Interviewer: The target is an archaeal polymerase beta nucleotidyltransferase domain-containing protein.

Target sequence: MNDSNYLNEIKKDLKKLDEFWVVVYGSVLSNYYIPHKSDIDIAIITQKREKTSNILIWENTWGAFSESLDIKIFELLPLSIKIEVIGNYQVIFGNPLEISEYFYHYRAIWKDMVHRIESNRFKNIEEKITLLEQREK

Starting minibinder sequence: HLSEEERVEIVRERLEEAFEEGVEETREILAVEYDLDKLMAVVEELQDEAVELAVRYRLSAEIADQLFGEFAYRLLDEMMEKIDEYFANGGQ

Backbone model:
């Protein structure tokens, strides 16, 4: 899909949201996009942790846009879907570097858990086994 | 009299039980607050169990490591799902 024409059409459709950070994600960015059968996944990034504030923003989008636009609030998404968005997105409104820095928090959780699992993993297991075998003798 | 493959399968069955306990412990931690150190302590408990079972069933460090990794990443997936639920319900 041609990024410049595609992006411009999406920006026009989403003009009311230009005060927010807005990204596209999901199948529209992939080789598996199916015209006329696939919705366009949109995430509004509010930077608010208060659930009530985010729900109000989401409710204000109801009925304001084409049904082909699947509009969500990033902060209300399940963390697994947040990680999917962070992994492959394209900015519609907002500063790309600021959005990337904001996303770093969520990616950091997953990476920190993996790092903690993998750090010295085999060496620790080997040492624990050796100690247990010595205590049995 | 048990083959190595038979001993691995017994250990895998025991680790399934430890995994299920880890999932419940994850739920209990997140019922209070998000605490990454406590969540990773659950993973360490799983590692300790894999080590203890490997010693008991005379399995190598390499096999213990493989079994731990298998269950650790399954537990990570469960943890990510429950962390999602925590933040969706207004956690910090």
């Amino acid at each position: 899909m041609n990024d410049s024409n595609y992006l411009n059409e999406i920006k026009k459709d989403l003009k009311k949201l230009d005060e927010f950070w807005v990204v596209v994600y999901g199948s529209v960015l992939s080789n598996y996009y199916i015209p006329h059968k696939s919705d366009i996944d949109i995430a509004i990034i509010t930077q608010k942790r208060e659930k009530t504030s985010n729900i109000l923003i989401w409710e204000n989008t109801w009925g304001a846009f084409s049904e082909s636009l699947d509009i969500k609030i990033f902060e209300l998404l399940p963390l697994s879907i947040k990680i999917e968005v962070i992994g492959n997105y394209q900015v519609i409104f907002g500063n790309p570097l600021e959005i990337s820095e904001y996303f770093y928090h969520y990616r950091a959780i997953w990476k920190d858990m993996v790092h903690r699992i993998e750090s010295n993993r085999f060496k620790n297991i080997e040492e624990k086994i050796t100690l247990l075998e010595q205590r049995e003798k | 009299h048990l083959s190595e493959e038979e001993r691995v399968e017994i250990v895998r069955e025991r680790l399934e039980e430890a995994f299920e306990e880890g999932v419940e412990e994850t739920r209990e931690i997140l019922a209070v607050e998000y605490d990454l150190d406590k969540l990773m302590a659950v993973v360490e408990e799983l590692q300790d169990e894999a080590v203890e079972l490997a010693v008991r069933y005379r399995l190598s460090a390499e096999i213990a490591d493989q079994l731990f990794g298998e269950f650790a990443y399954r537990l990570l997936d469960e943890m990510m799902e429950k962390i999602d639920e925590y933040f969706a319900n207004g956690g910090q």

Designer: Every structure and change in binding here is a computer prediction, not a measurement.

Interviewer: What do the binder mutations A72Q, L76Y and N89G do?

Designer: All lie in helix 3. A72 grazes the target's I117, L76 rests on its M113 and I117, and N89 has no steady contact. Predicted binding is improved, and this mutant becomes the parent sequence. The binder shifts, with Y76 keeping I117 and hydrogen bonding to target N120, while Q72 and G89 make only light contacts. Tyrosine plausibly suits this spot by offering both a nonpolar ring and a polar tip, though its effect isn't isolated.

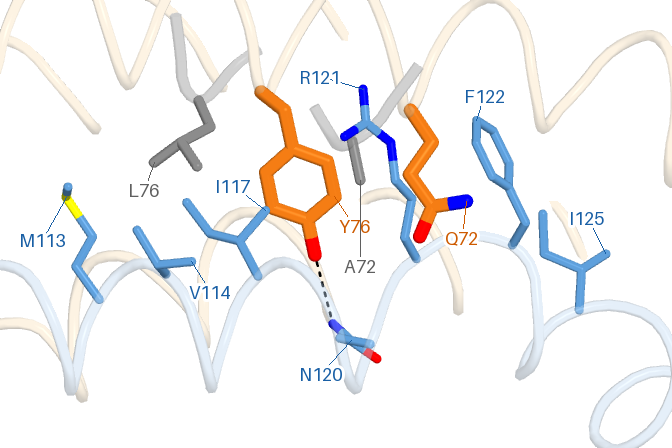
L76Y and A72Q, with old side chains gray and new ones orange, beside target I117, N120 and F122 in blue. Each close-up shows one of several predicted models, with close polar atoms joined by dashes; only those that persist from model to model count as bonds in the text.

Interviewer: What about A61M, Y76M and D84F, in the same helix?

Designer: A61 has no steady partner, Y76 holds target I117 and N120, and D84 lies against target P78 and hydrogen bonds to S80. Predicted binding is sharply reduced, with no reliable bound arrangement. Losing the polar groups at 76 and 84 is a likely cause.

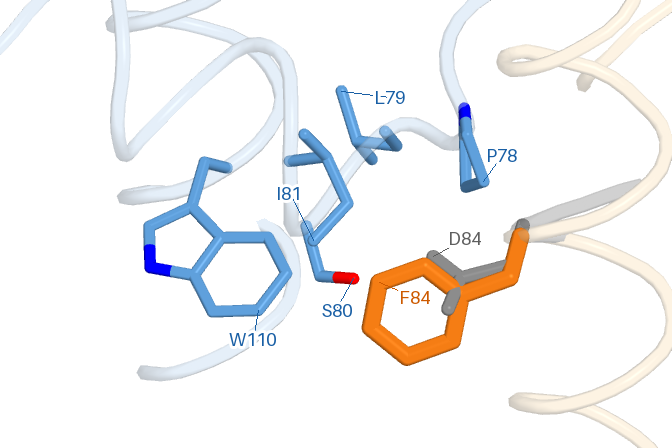
D84F beside target P78, L79 and S80.

Interviewer: And V51D, Y76F and F87L?

Designer: V51, in helix 2, sits against target K128, I129 and L132. Y76 bonds to target N120, and F87, in helix 3, meets target L79, Y106 and I109. This mutant greatly underperforms in silico and can't be placed with confidence. It probably suffers from putting a charge in a nonpolar patch while removing a hydroxyl and an aromatic ring elsewhere.

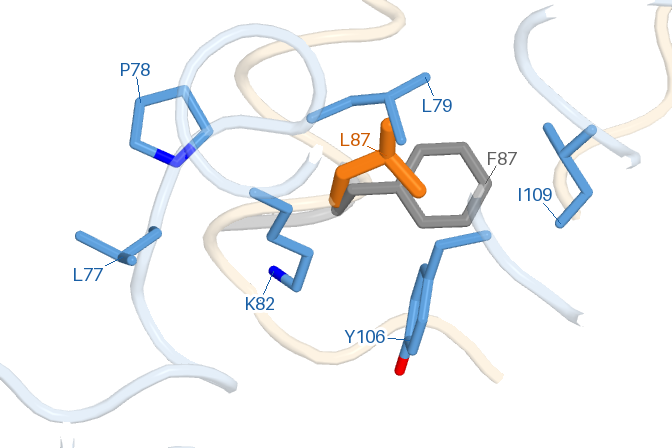
F87L among target L79, K82, Y106 and I109.

Interviewer: How do L36Q, A50V and Y76L fare?

Designer: In helix 2, L36 lies across target D112, M113 and R116, while A50 lacks steady contact. Y76 spans target I117 and N120. The result is a large reduction in predicted binding. The binder shifts, Q36 keeps only M113, L76 keeps only I117, and V50 gains nothing. Thinner packing and the missing hydrogen bond could both contribute.

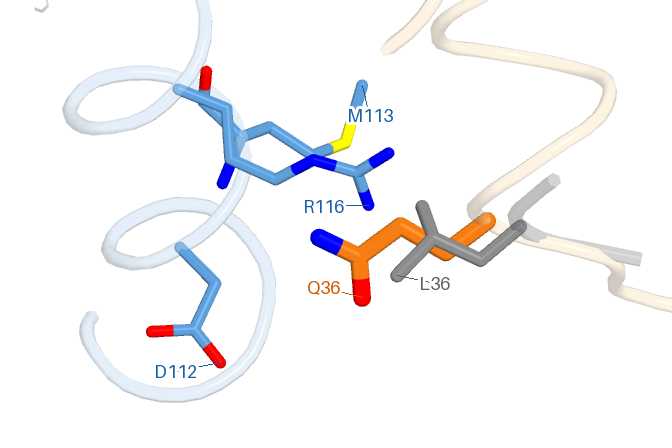
L36Q next to target D112, M113 and R116.

Interviewer: Suppose L36Q and Y76L come with V51I instead.

Designer: That alters those same two contact sites, plus the valine against target K128, I129 and L132. Predicted binding is again far below that of the parent sequence, now without a dependable complex. Isoleucine may crowd the site, but the shared mutations could be enough to explain the loss.

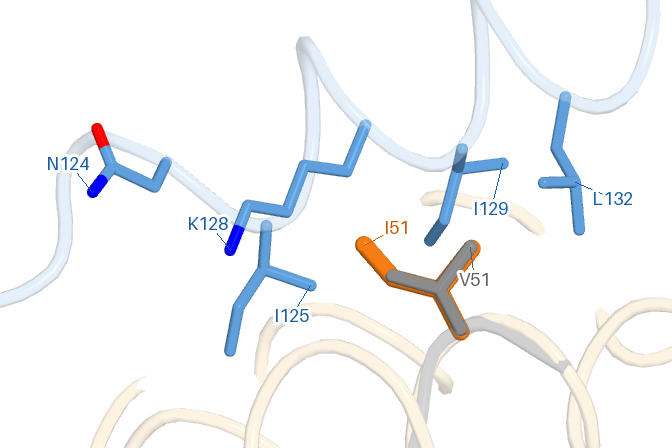
V51I facing target K128, I129 and L132.

Interviewer: What happens with V51W, A61E and D84L?

Designer: V51 occupies that same patch, A61 has no stable contact, and D84 bonds to target S80. The mutant underperforms badly in silico, and its placement is uncertain. Leucine can't reproduce aspartate's side-chain hydrogen bonds, and tryptophan may be too bulky for the valine's space.

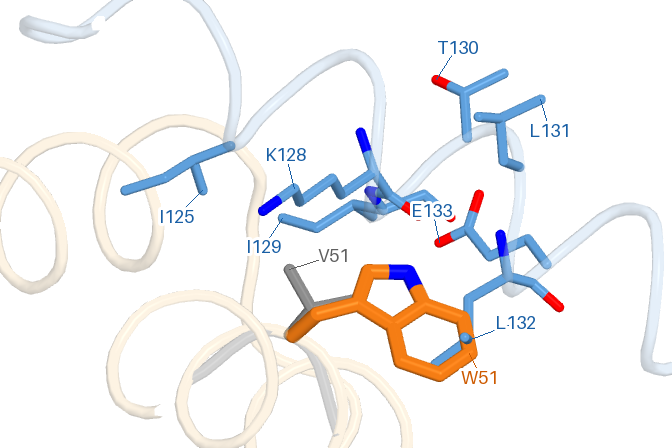
V51W near target I125, K128, I129 and L132.

Interviewer: And V43I, E44G and A61L?

Designer: In helix 2, V43 brushes target N120, and E44 brushes N120 and K128. A61 holds nothing steadily. Predicted binding is essentially unchanged, so the parent sequence stays. I43 remains marginal, G44 loses contact, and L61 reaches target I129. These positions seem peripheral, though small gains and losses might cancel.

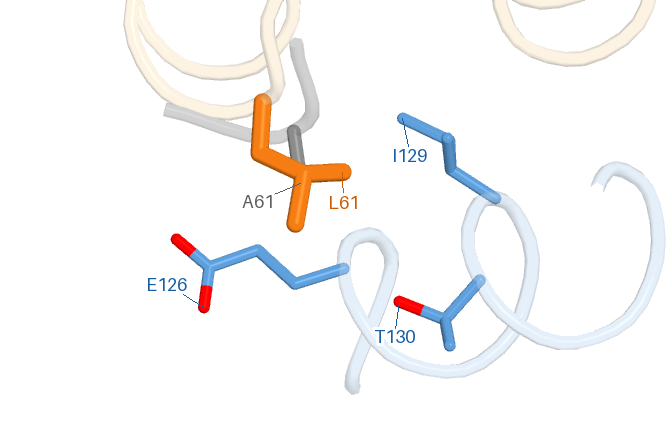
A61L beside target E126, I129 and T130.

Interviewer: What comes of Y34W, Q47R and V51N?

Designer: Y34, in a loop, leans on target I109. Q47, in helix 2, hydrogen bonds to target K128, which V51 also touches. Here predicted binding is reduced. W34 keeps I109 and R47 bonds to target N120, but the binder's Y76 loses its own bond there, and N51 makes no lasting contact. Polar asparagine seems a poor substitute for valine's nonpolar surface, and arginine may compete with Y76.

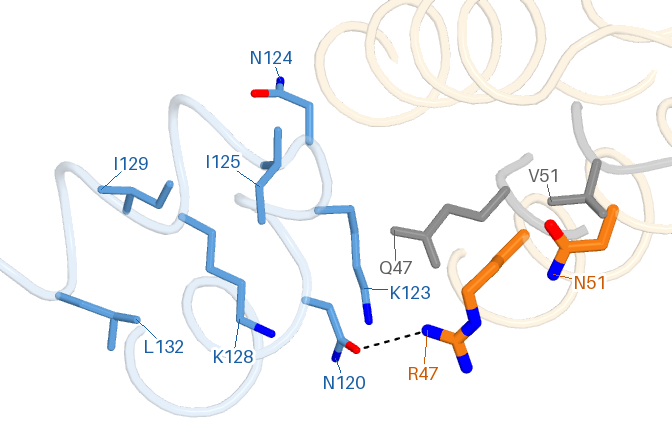
Q47R and V51N with target N120, K128, I129 and L132.

Interviewer: How about L36Q, V55A and Q72A?

Designer: L36 covers target D112, M113 and R116, V55 in helix 2 meets target L132, and Q72 skims target N120, F122 and I125. In silico, this underperforms by a wide margin. A55 keeps L132, but Q36 hardly reaches its partners and A72 disengages. The binder shifts, and its Y76 loses both target I117 and N120. Every mutant with L36Q fares poorly, which suggests that leucine helps seat the binder, although it never changes alone.

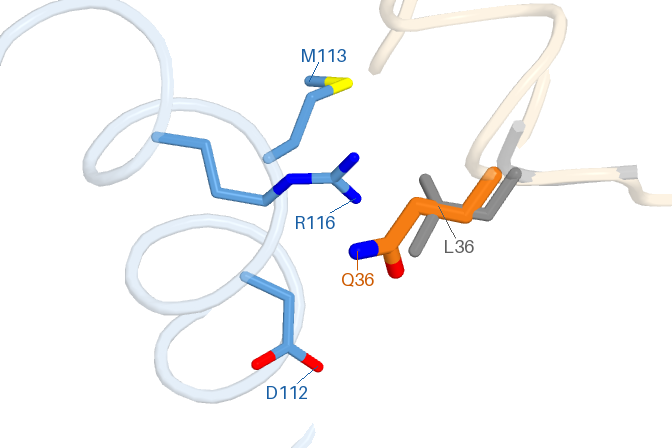
L36Q alongside target D112, M113 and R116.

Interviewer: What is the effect of Y34F, D84M and F87I?

Designer: Y34 touches target I109, and D84 holds target P78 and S80. F87 nestles among target L79, Y106 and I109, with a backbone hydrogen bond to K82. Predicted binding is much reduced, and no trustworthy complex emerges. Methionine is a poor stand-in for a hydrogen-bonding carboxylate, and isoleucine covers less surface than a ring, so the end of helix 3 may lose its grip.

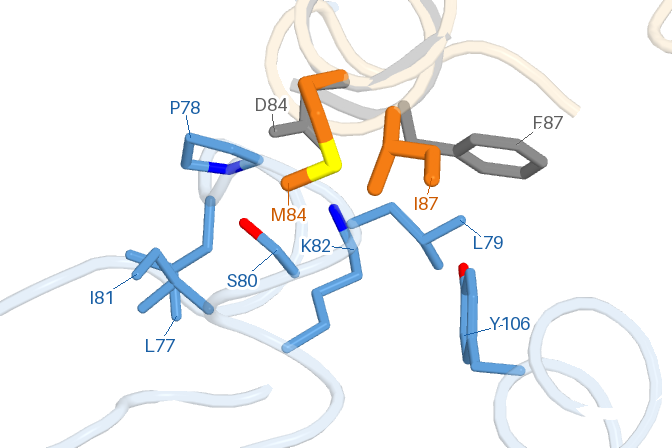
D84M and F87I near target P78, L79, S80, K82 and Y106.

Interviewer: What do A54V, V55R and I83V do?

Designer: In helix 2, A54 grazes target I129 and V55 rests on L132. I83, in helix 3, contacts target M113. Predicted binding is greatly improved, and these mutations join the parent sequence. V54 settles against target I125, R55 lies along I129 and forms a salt bridge with E133, and V83 keeps M113. The binder's Q47 also gains contacts with target N120 and F122. Arginine likely fits because its long stem covers nonpolar surface while its charged tip reaches an acid, but the gain belongs to the mutations as a set.

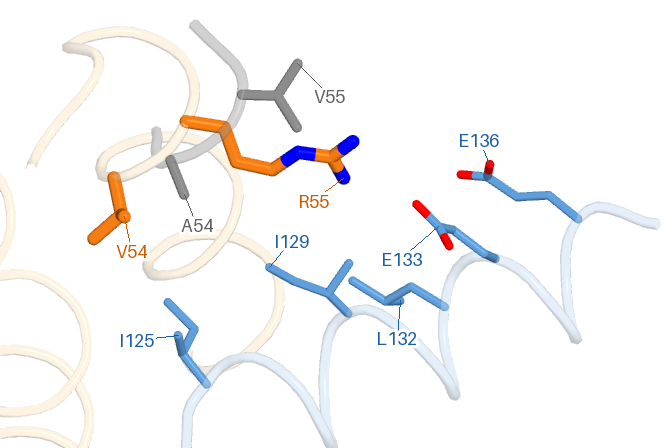
V55R and A54V beside target I125, I129, L132 and E133.

Interviewer: And F68M, Y76H and F87I?

Designer: F68, in helix 3, covers target F122, I125 and K128. Y76 rests on target I117 and now bonds to both the side chain and backbone of N120, while F87 meets target L79, K82, Y106 and I109. The mutant heavily underperforms the new parent sequence in silico. M68 gives up K128, H76 adds target R121 but loses the bond to the N120 backbone, and I87 lets go of L79 and K82. Each replacement is smaller, and the shortfalls probably add up.

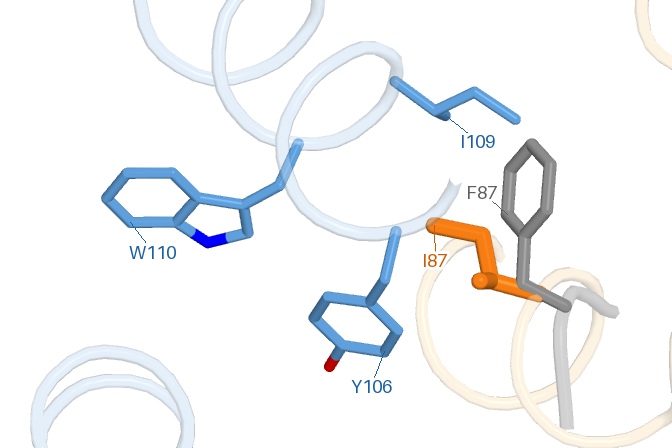
F87I facing target Y106, I109 and W110.

Interviewer: What if F68M comes with M40E and E44H?

Designer: Besides that same ring, this changes M40 in helix 2, which stretches across target R116, I117 and N120, and E44, which only skims N120 and K128. Predicted binding is strongly reduced. E40 forms a salt bridge with R116, and both E40 and H44 bond to N120. However, the binder's Q47 loses a bond there, M68 loses target F122, and V51 and V54 slip off target I125. The new polar contacts apparently don't repay the lost packing.

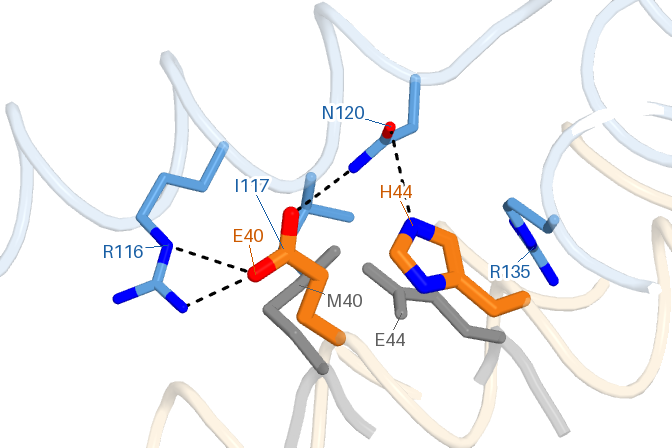
M40E and E44H next to target R116, I117 and N120.

Interviewer: How do D65L, D84F and Q92R fare?

Designer: D65, in helix 3, hydrogen bonds to the backbone of target I125. D84 bonds to target L79 and S80, and Q92, at the binder's tail, touches target R49. There is a steep reduction in predicted binding, and the binder has no clear placement. Nonpolar side chains can't satisfy the backbone groups that the aspartates engage, which may explain it, and R92 might also repel R49.

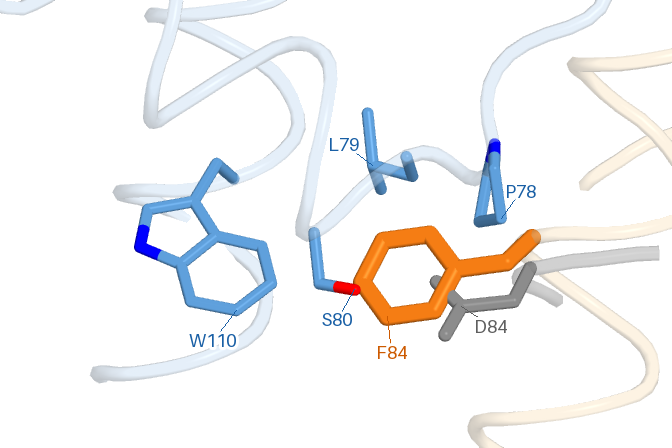
D84F alongside target P78, L79, S80 and W110.

Interviewer: What about R55Y, V83I and A88I?

Designer: R55 engages target I129 and E133, and V83 meets target M113. A88, in helix 3, lightly touches target K51, K82 and the stretch from E75 to P78. This mutant underperforms severely in silico, leaving the bound structure in doubt. Tyrosine can't make the salt bridge, and isoleucine may not fit where alanine is so closely surrounded. V83I merely restores the starting residue, so it seems a less likely cause.

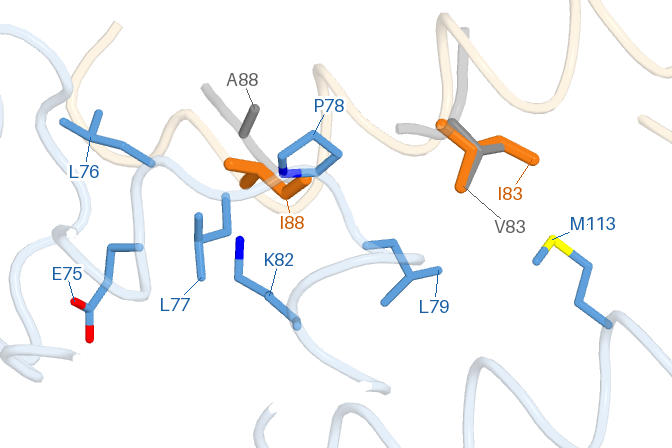
A88I and V83I with target L76, L77, P78, K82 and M113.

Interviewer: And Q47V, Q72W and D84W?

Designer: Q47 bonds to target N120 and leans on F122. Q72 lies against target R121 and bonds to the F122 backbone, and D84 holds target P78, L79 and S80. Predicted binding is greatly reduced, with no convincing arrangement of the two chains. Replacing hydrogen-bond acceptors with largely nonpolar side chains probably leaves their partners unsatisfied, and the tryptophans may also crowd the interface.

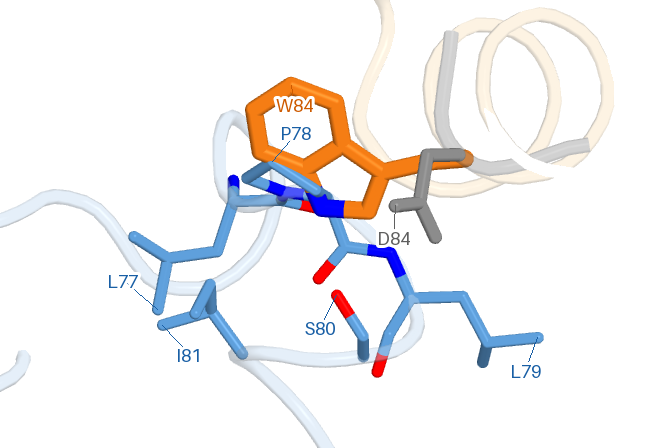
D84W beside target P78, L79, S80 and I81.

Interviewer: What happens with V51W, D65V and Y76M?

Designer: V51 now fits among target I125, K128, I129 and L132. D65 bonds to the I125 backbone, and Y76 spans target I117 and N120. In silico, the mutant falls far short of the parent sequence. W51 keeps only K128 and L132, V65 trades its bond for contact with I129, and M76 keeps only I117. The binder's D48 also loses its salt bridge to K128, and its R55 ends up near the like charge of target R135. Tryptophan may be pushing helix 2 out of place, on top of the lost hydrogen bonds.

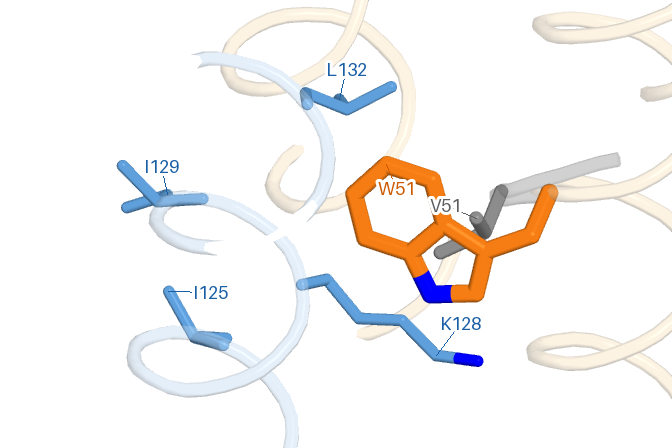
V51W facing target I125, K128, I129 and L132.

Interviewer: Which design comes out best overall?

Designer: The one carrying A54V, V55R, A72Q, L76Y, I83V and N89G. It far outperforms the starting design in silico, and its interface is predicted with confidence.

Final sequence: HLSEEERVEIVRERLEEAFEEGVEETREILAVEYDLDKLMAVVEELQDEAVELVRRYRLSAEIADQLFGEFQYRLYDEMMEKVDEYFAGGGQ

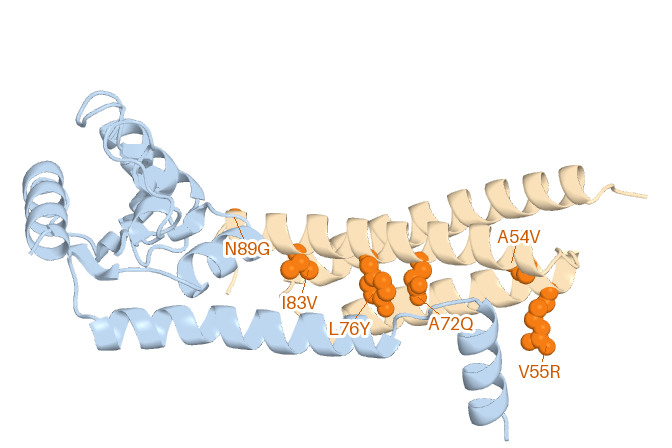
The whole final complex, with the target pale blue, the binder pale orange and the side chains that differ from the start as orange spheres.

Interviewer: So what does this target want from a binder?

Designer: The predictions favor closely fitted nonpolar contacts along helices 2 and 3. That means L36, M40, M79, M80 and V83 around target M113 and I117, compact valines at 51 and 54 against target I125, and aromatic rings at 68, against target F122, and at 87, against target L79 and Y106.

They also favor well-placed polar groups: tyrosine at 76 and glutamine at 47 for target N120, glutamine at 72 and aspartates at 65 and 84 for the target's backbone, and arginine at 55 for target E133. The binder's D37 and D48 pair with target R116 and K128.

They disfavor polar residues at 36 and 40, polarity or extra bulk at 51, smaller side chains at 68, 76 and 87, and nonpolar replacements at 65 and 84. Since the mutations always come in groups, each of these preferences is an inference.